User: The target is a 4-oxalocrotonate tautomerase domain-containing protein from Evtepia, possibly just one domain of it.

Target sequence: MPSMYVNVPRLEQETKNTLVAKLYDAAAPVLKAPHIYTFVNEYETLYENGQPAPQKMVVANIEAGPIKEEKVNAIAEGMRAAVREVLGEDKDLTLVFHDNGLDRIAIGGVTIATKMKK

Starting antibody Fv, each chain numbered sequentially: VH: EVQLVESGAEVKKPGASVKVSCKASGYTFLKYGMHWVRQAPGQRLEWMGWISVVLGIKKYSQKFQDRVTITRDTSASTAYMELSSLRSEDTAIYYCAREVESDDEWSVLEPGPAMAYWGQGTLVTVSS VL: QSALTQPASVSGSPGQSITISCTGTSSIVKYFNDVSWFQQHPGKAPKLMLYDVSKRPSGVSSRFSGSKSGNTASLTISGLQAEDEADYYCSSPYNVNTNVFGGGTKLTVL

The predicted pose of the binder on its target:
């Protein structure tokens, strides 16, 4: 049940749908997860160093289990390609991957690590 | 030493059900999911389904989803596969298999294709 | 119809290297990233030889190696021995929720 939080510039709904489908296709095989929730947030203004900046950045935060760096690189490469294909080659992706142990994911109100202690 | 010991051979009539057990030992039962795989005489391996032992979440092959039920009893360290509405084509050896150890902690939440430890197999014969 | 295609048989002589292919259909190519290989002698349960494309479990000879290019995975057995004569199956995720086996390849050592 990985979660992806994707911050995008203002986009038409159909463009968001296409982008999310391709972002999923880049991430899901590497994560080997049957279900990935994707939350899309549109930002109105991007600021860089406290100043308004061109709206050319997509930022993705992934909450998932620990994986090797080479897998994070594979996800980042595929998602960056998707951003450039759908939104244009002047757009770029920043990916922040957060490793979560089984002691950091709870399902039914209890962590998976706690369920395994029996 | 990881061991999976399956219940004994069964002979059934068409239309009946069979429930095969798989007793696990040598590891913490809750830490790994369990697969069920069958093989008819002279035929290929067929993946039937999987259970997340810790969560009780089940995933089934589309071919079997209407007739198979996979369960577990965590207090007995035992997984079960029940196949209903048996046909002569269901005559096969039924295996349980535990997933491989992985450095990916979340891999235990999903069915992967790496089945490292296998039961001895249970022959189910459906008379025709 | 199988999503994974293997040759029905391959053969080789002792000491040679042989390769068994496993090809995924276009419909599973995005899930074809975690291939396992199994050896099965007659009357025995399958034995895991490789997983995650190229990883060997403890106790599996380094004569067994694996690779993948595009939608085709390969099992290579070097220094072929008589006891390598068996059926070989590949397995892969079919979609995010399920797995599938290939049709199997009978290896004959001549």
């Amino acid at each position: 049940m990985p979660s992806m939080y994707v911050n995008v510039p203002r986009l038409e709904q159909e463009t968001k749908n296409t982008l999310v489908a391709k972002l999923y296709d880049a991430a899901a095989p590497v994560l080997k997860a049957p279900h990935i929730y994707t939350f899309v947030n549109e930002y109105e203004t991007l600021y860089e160093n406290g100043q308004p900046a061109p709206q050319k950045m997509v930022v993705a935060n992934i909450e998932a289990g620990p994986i090797k760096e080479e897998k994070v690189n594979a996800i980042a490469e595929g998602m960056r390609a998707a951003v450039r294909e759908v939104l244009g080659e002047d757009k770029d992706l920043t990916l922040v991957f957060h490793d979560n142990g089984l002691d950091r994911i709870a399902i039914g109100g209890v962590t998976i690590a706690t369920k395994m202690k029996k | 030493e990881v061991q999976l010991v399956e219940s004994g051979a069964e002979v059934k009539k068409p239309g009946a059900s069979v429930k095969v057990s798989c007793k696990a030992s040598g590891y913490t039962f809750l830490k790994y999911g369990m697969h069920w795989v069958r093989q008819a005489p002279g035929q290929r391996l067929e993946w039937m389904g999987w259970i997340s032992v810790v969560l009780g979440i089940k995933k089934y092959s589309q071919k079997f989803q209407d007739r198979v039920t996979i369960t577990r009893d965590t207090s007995a360290s035992t997984a079960y596969m029940e196949l209903s509405s048996l046909r002569s084509e269901d005559t096969a050896i039924y295996y349980c298999a535990r997933e491989v150890e992985s450095d990916d902690e979340w891999s235990v939440l999903e069915p992967g294709p790496a089945m490292a430890y296998w039961g001895q197999g249970t022959l189910v014969t459906v008379s025709s | 119809q199988s999503a994974l295609t293997q040759p029905a048989s391959v053969s080789g002589s002792p000491g040679q290297s042989i390769t068994i292919s496993c090809t995924g259909t276009s419909s599973i190519v995005k899930y074809f990233n975690d291939v396992s290989w199994f050896q099965q002698h007659p009357g025995k349960a399958p034995k895991l030889m490789l997983y995650d494309v190229s990883k060997r479990p403890s106790g599996v000879s380094s004569r067994f190696s694996g690779s993948k290019s595009g939608n085709t995975a390969s099992l290579t057995i070097s220094g072929l021995q008589a006891e390598d004569e068996a059926d070989y199956y590949c397995s892969s995720p079919y979609n995010v929720n399920t797995n599938v086996f290939g049709g199997g390849t009978k290896l004959t050592v001549l």

The structures and binding outcomes discussed here are all computed, not measured.

Is this binder improved by heavy L109->Y? The CDR-H3 leucine rests against target I112.

Reply: It appears not; predicted binding worsens sharply. The candidate has no reliable pose, so its contacts are unknown. A bulky ring with a polar tip may fit poorly where leucine meets an aliphatic surface.

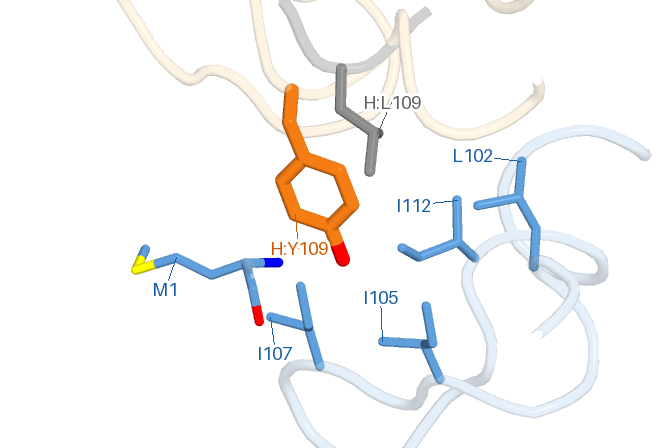
Heavy L109->Y near target L102, I105 and I112, with the old side chain gray, the new one orange and the target blue. These views use one predicted model apiece and draw its polar contacts as dashes; the text follows the consensus of the predictions, so the two can differ.

User: Is binding impaired by heavy E110->K? This CDR-H3 glutamate lies against target A33 and P34.

Reply: No, it's predicted to be preserved. The lysine meets target K32 and hydrogen-bonds to the backbone of target L31. Heavy W50 and I57 reach target P34, while light K30 loses its salt bridge to target D25. Gains and losses may cancel, and the parent stays.

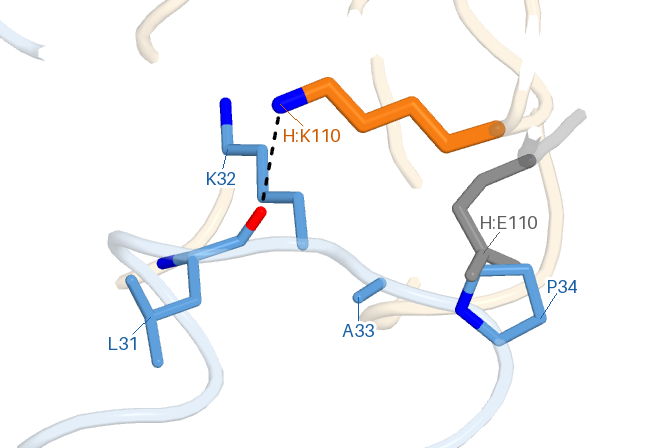
Heavy E110->K beside target L31, K32, A33 and P34.

User: Does heavy D103->T compromise binding relative to the parent? The aspartate only grazes target K68.

Reply: No, the prediction roughly matches the parent's, so it isn't adopted. Threonine makes no lasting target contact, and a few contacts shift elsewhere. The aspartate's charge seems to contribute little.

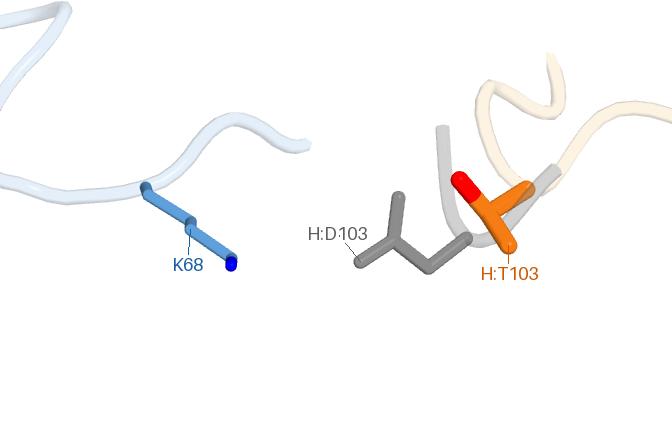
Heavy D103->T with target K68.

User: Tighter or looser binding after heavy D104->P? That residue brushes target P66 and I67.

Reply: Much looser, as modelled, with no dependable pose. So slight a contact hardly explains the loss. Proline restricts the backbone and removes its amide hydrogen, which may distort CDR-H3 just ahead of heavy W106, a residue with extensive target contacts.

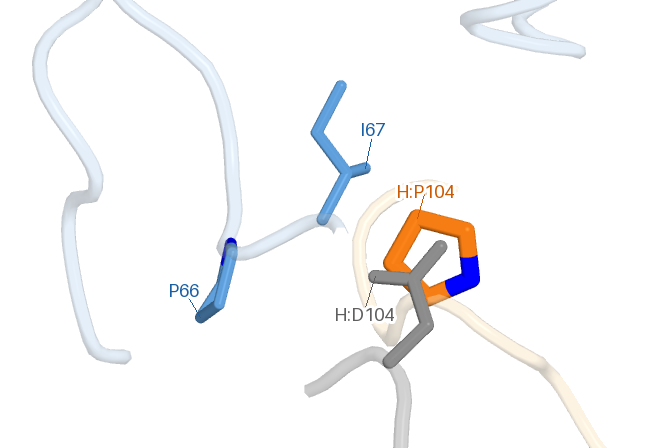
Heavy D104->P near target P66 and I67.

User: Does heavy L55->F improve the binder? This CDR-H2 leucine nestles among target I107, I112 and K115.

Reply: It appears not; computed binding falls steeply, and the complex can't be placed with confidence. Phenylalanine is also hydrophobic, so shape is the likelier problem: a rigid ring may not fit where a branched chain does.

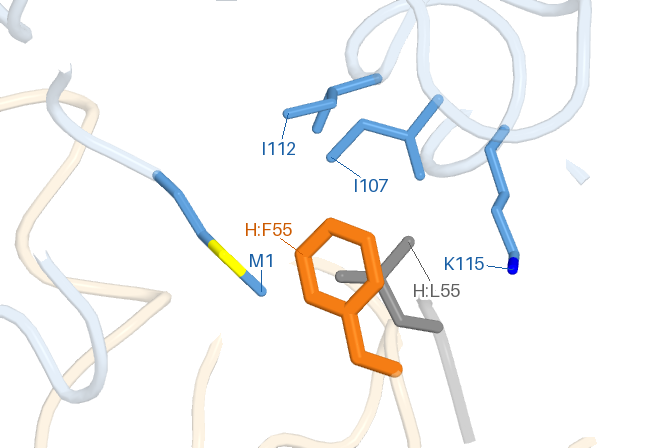
Heavy L55->F among target I107, I112 and K115.

User: Is binding impaired by heavy V54->P? The valine contacts target K115 and M116.

Reply: Yes, severely impaired in the prediction, and no trustworthy pose emerges. Proline may reshape the CDR-H2 turn that presents both this position and heavy L55 to the target's helix.

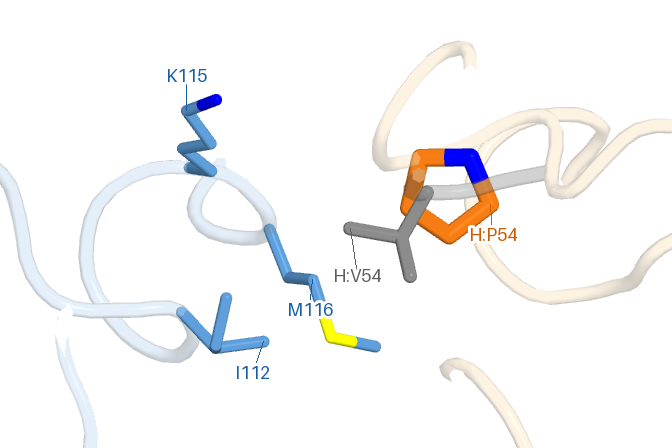
Heavy V54->P near target I112, K115 and M116.

User: Does heavy I57->Y compromise binding? The isoleucine has no consistent contact with the target.

Reply: No, it's expected to match the parent, which is retained. Tyrosine reaches target M1, P34 and H35, but heavy E110 and light V96 let go of target P34. There seems to be room for a ring, though it may simply trade one set of contacts for another.

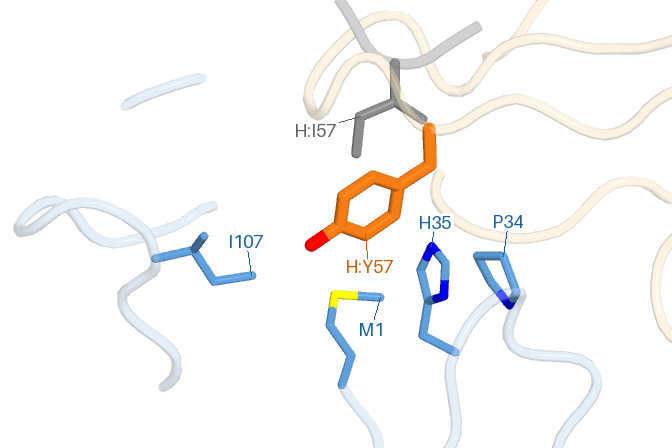
Heavy I57->Y with target M1, P34 and H35.

User: Tighter or looser after heavy L30->Y? This CDR-H1 leucine leans on target M116.

Reply: Far looser, by prediction. Without a credible pose the reason is uncertain, but tyrosine may be too large to sit against the methionine as leucine does.

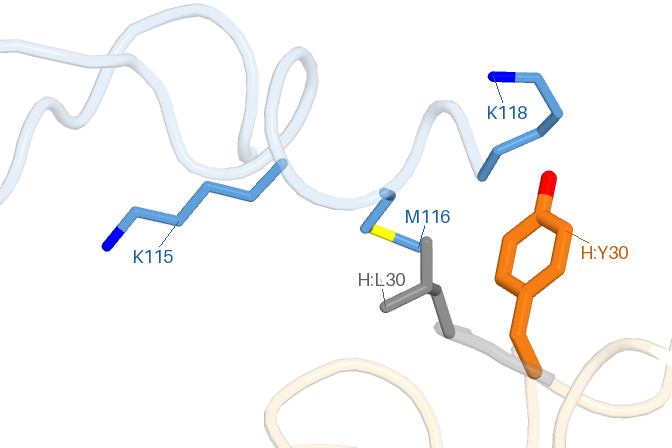
Heavy L30->Y near target K115, M116 and K118.

User: Is the binder improved by heavy E110->R, again replacing the glutamate next to target A33 and P34?

Reply: It appears not; predicted binding hardly changes, and the parent stands. Arginine lies along target K32, heavy I57 gains target H35, and the salt bridge from light K30 to target D25 disappears. As with lysine, this parent seems to absorb a charge reversal by rearranging its contacts.

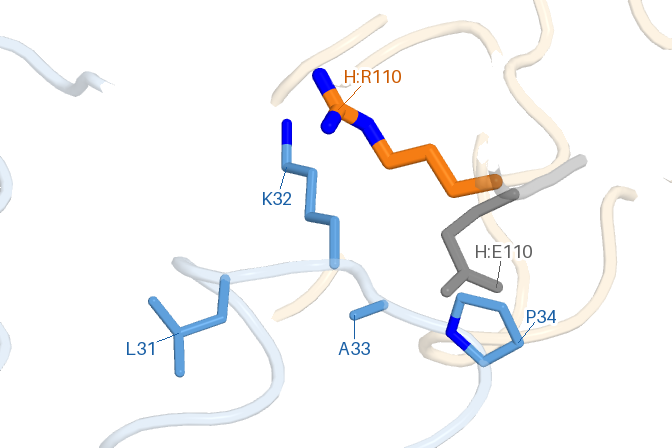
Heavy E110->R beside target L31, K32, A33 and P34.

User: Is binding impaired by heavy D103->Y, at the aspartate that skims target K68?

Reply: Yes, the model has it impaired, and the pose is uncertain. Since threonine is tolerated, the lost charge is an unlikely cause. The large ring may crowd the loop or its approach to the target.

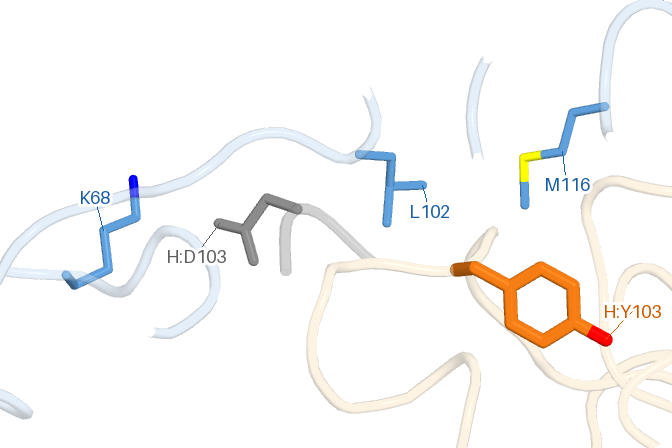
Heavy D103->Y laid onto the parent's pose, with target K68, L102 and M116.

User: Does heavy P111->I compromise binding? This CDR-H3 proline makes no persistent target contact.

Reply: No, it's a large predicted improvement, and this candidate becomes the parent. Isoleucine sits against target P34 and forms a backbone-to-backbone hydrogen bond with target K32. Heavy W50 and I57 also close in on target P34, while heavy E110 and light V96 leave it and light K30 loses its salt bridge.

Unlike proline, isoleucine has an amide hydrogen to donate and allows a more extended backbone. That plausibly lets CDR-H3 pair with the target's loop while the side chain covers a nonpolar ring.

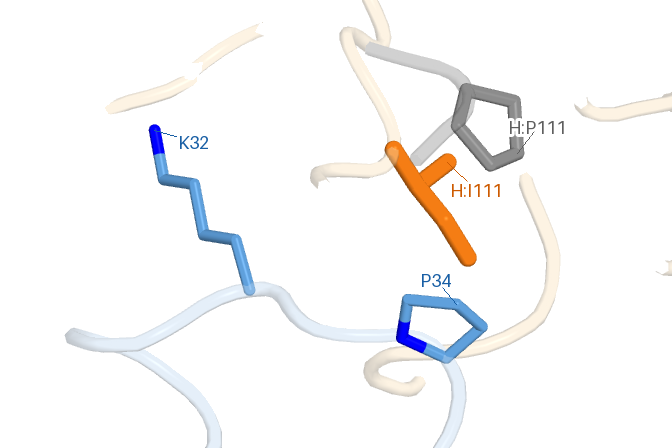
Heavy P111->I with target K32 and P34.

User: Tighter or looser after heavy E110->K on this parent? The glutamate now lies against target K32.

Reply: Looser, according to the model. Lysine still touches target K32, but the backbone bond from heavy I111 is gone, as are the contacts of heavy W106 with target P66 and heavy V108 with target L102. A positive charge beside the target's lysine may unsettle the pairing. The starting design has no such bond to lose, which could explain its tolerance.

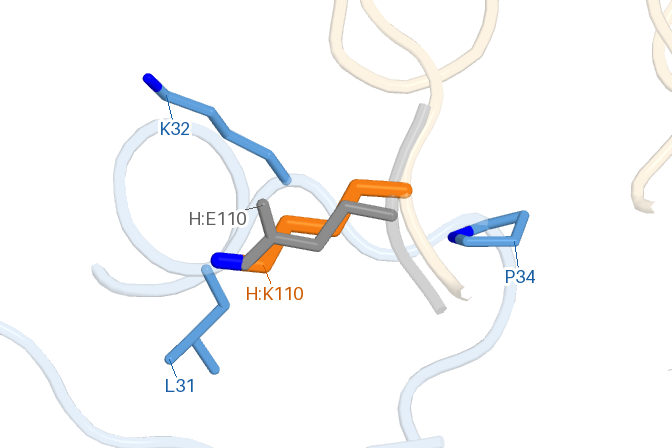
Heavy E110->K near target L31, K32 and P34.

User: Is the binder improved by heavy W106->L? The tryptophan spans target A64, G65, P66, N100, L102 and I105.

Reply: It appears not; modelled binding worsens. Leucine keeps only the contact with target G65. This site probably needs the broad face of the indole, which a smaller hydrophobic side chain can't replace.

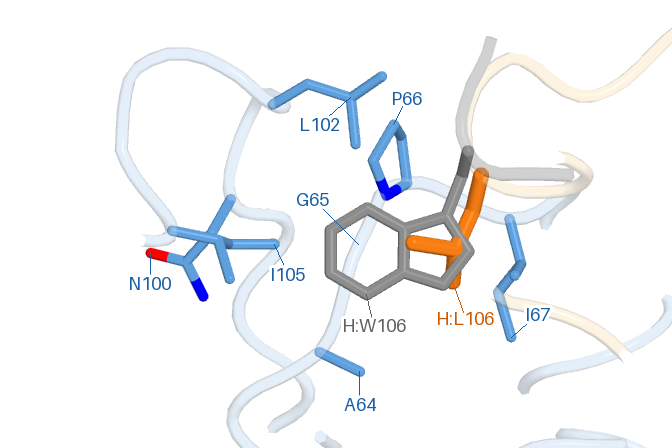
Heavy W106->L among target A64, G65, P66, N100, L102 and I105.

User: Is binding impaired by heavy L109->F? In this parent the leucine touches target L102, I105 and I112.

Reply: Yes, it's predicted to be impaired. Phenylalanine keeps target L102 and I112 but misses I105, and heavy L30 and V54 both lose target M116. The ring may prop the surfaces apart. Tyrosine also fares badly here, on the earlier parent, which suggests aromatic bulk matters and not just a hydroxyl.

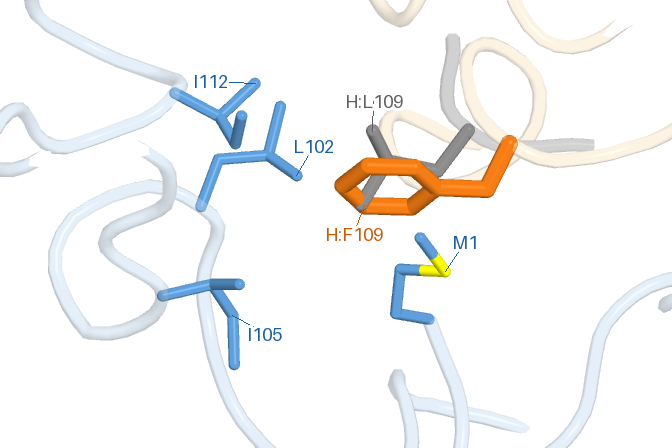
Heavy L109->F with target L102, I105 and I112.

User: Does light V96->S compromise binding? This CDR-L3 valine rests on target A28 and K32.

Reply: No, it's a computed improvement, and it is carried forward into the parent. Serine itself only grazes target Y24. However, light K30 regains its salt bridge with target D25, and light N97 hydrogen-bonds to the backbone of target A28. The smaller, polar residue may let its neighbors settle against the target's helix.

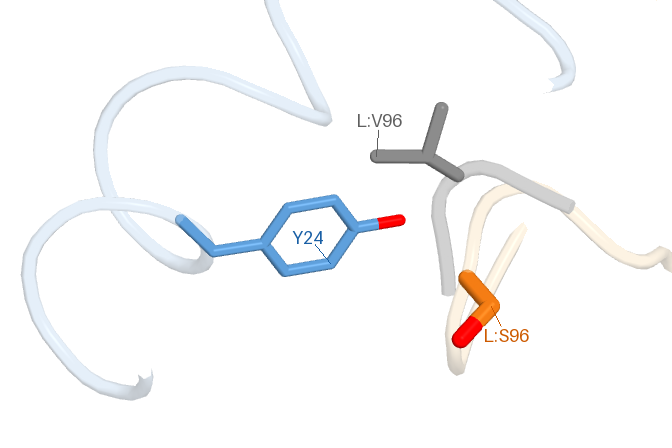
Light V96->S near target Y24, with the previous binder laid onto the new pose.

User: With that serine in place, tighter or looser after heavy E110->K? The glutamate still contacts target K32.

Reply: Much looser, the prediction says. Lysine stays against target K32, and light S96 gains a hydrogen bond to target Y24. But heavy I111 again loses its backbone bond, and heavy W106 and V108 shed the same contacts as before. The repeat supports the idea that the paired loop tolerates a positive charge here poorly.

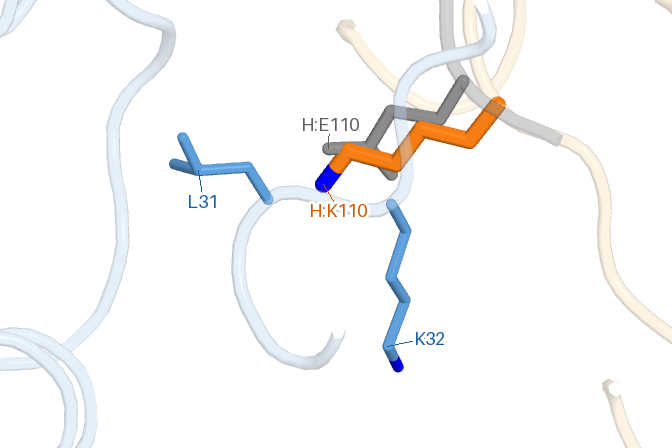
Heavy E110->K beside target L31 and K32.

User: Is the binder improved by heavy L30->V? The leucine still lies against target M116.

Reply: It appears not; expected binding worsens. Valine also touches target M116, and the only contact lost is a distant one between light K30 and target D25, so the contacts explain little. Taken with the tyrosine result, this may mean leucine's size and reach suit the spot.

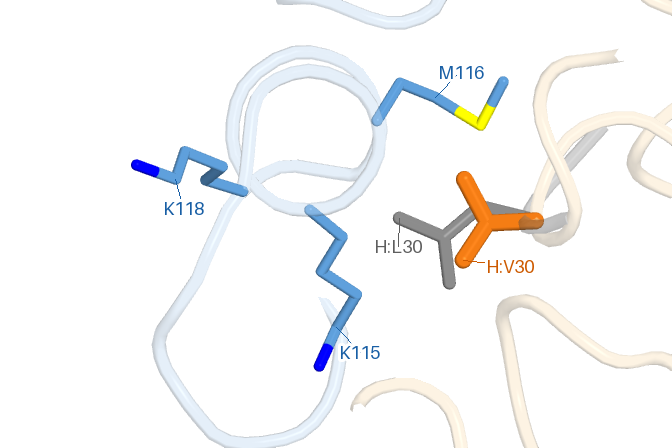
Heavy L30->V near target K115, M116 and K118.

User: Which design comes out best?

Reply: The one carrying heavy P111->I + light V96->S. It is predicted to bind far better than the start, with moderate confidence in the modelled interface.

Final sequence: VH: EVQLVESGAEVKKPGASVKVSCKASGYTFLKYGMHWVRQAPGQRLEWMGWISVVLGIKKYSQKFQDRVTITRDTSASTAYMELSSLRSEDTAIYYCAREVESDDEWSVLEIGPAMAYWGQGTLVTVSS VL: QSALTQPASVSGSPGQSITISCTGTSSIVKYFNDVSWFQQHPGKAPKLMLYDVSKRPSGVSSRFSGSKSGNTASLTISGLQAEDEADYYCSSPYNSNTNVFGGGTKLTVL

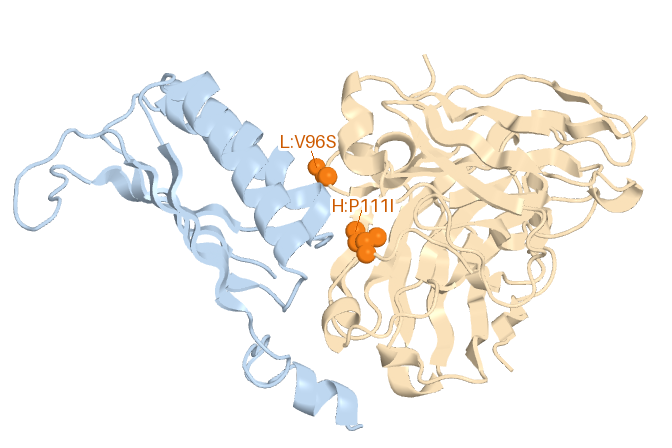
The whole final complex, with the target pale blue, the binder pale orange and the side chains that differ from the start as orange spheres.

User: What does this target want from a binder?

Reply: The predictions favor closely fitted hydrophobic side chains from the heavy chain. Heavy W106 supplies a broad aromatic face to target A64 through P66, N100, L102 and I105. Aliphatic residues suit the neighboring surface: heavy L109 against target L102 and I112, and heavy L30, V54 and L55 against the patch formed by target I107, K115 and M116.

At the target's loop from K32 to P34, they favor a residue at heavy 111 that can pair through its backbone and cover P34, as isoleucine does, with glutamate kept at heavy 110. The light chain adds polar contacts, light D34 to target K32, light K30 to target D25 and light N97 to the target's backbone, apparently helped by a small serine at light 96.

They disfavor the aromatic replacements tried at heavy 30, 55, 103 and 109, proline at heavy 54, 104 and 111, smaller side chains at heavy 30 and 106, and lysine at heavy 110 once the backbone pairing is in place.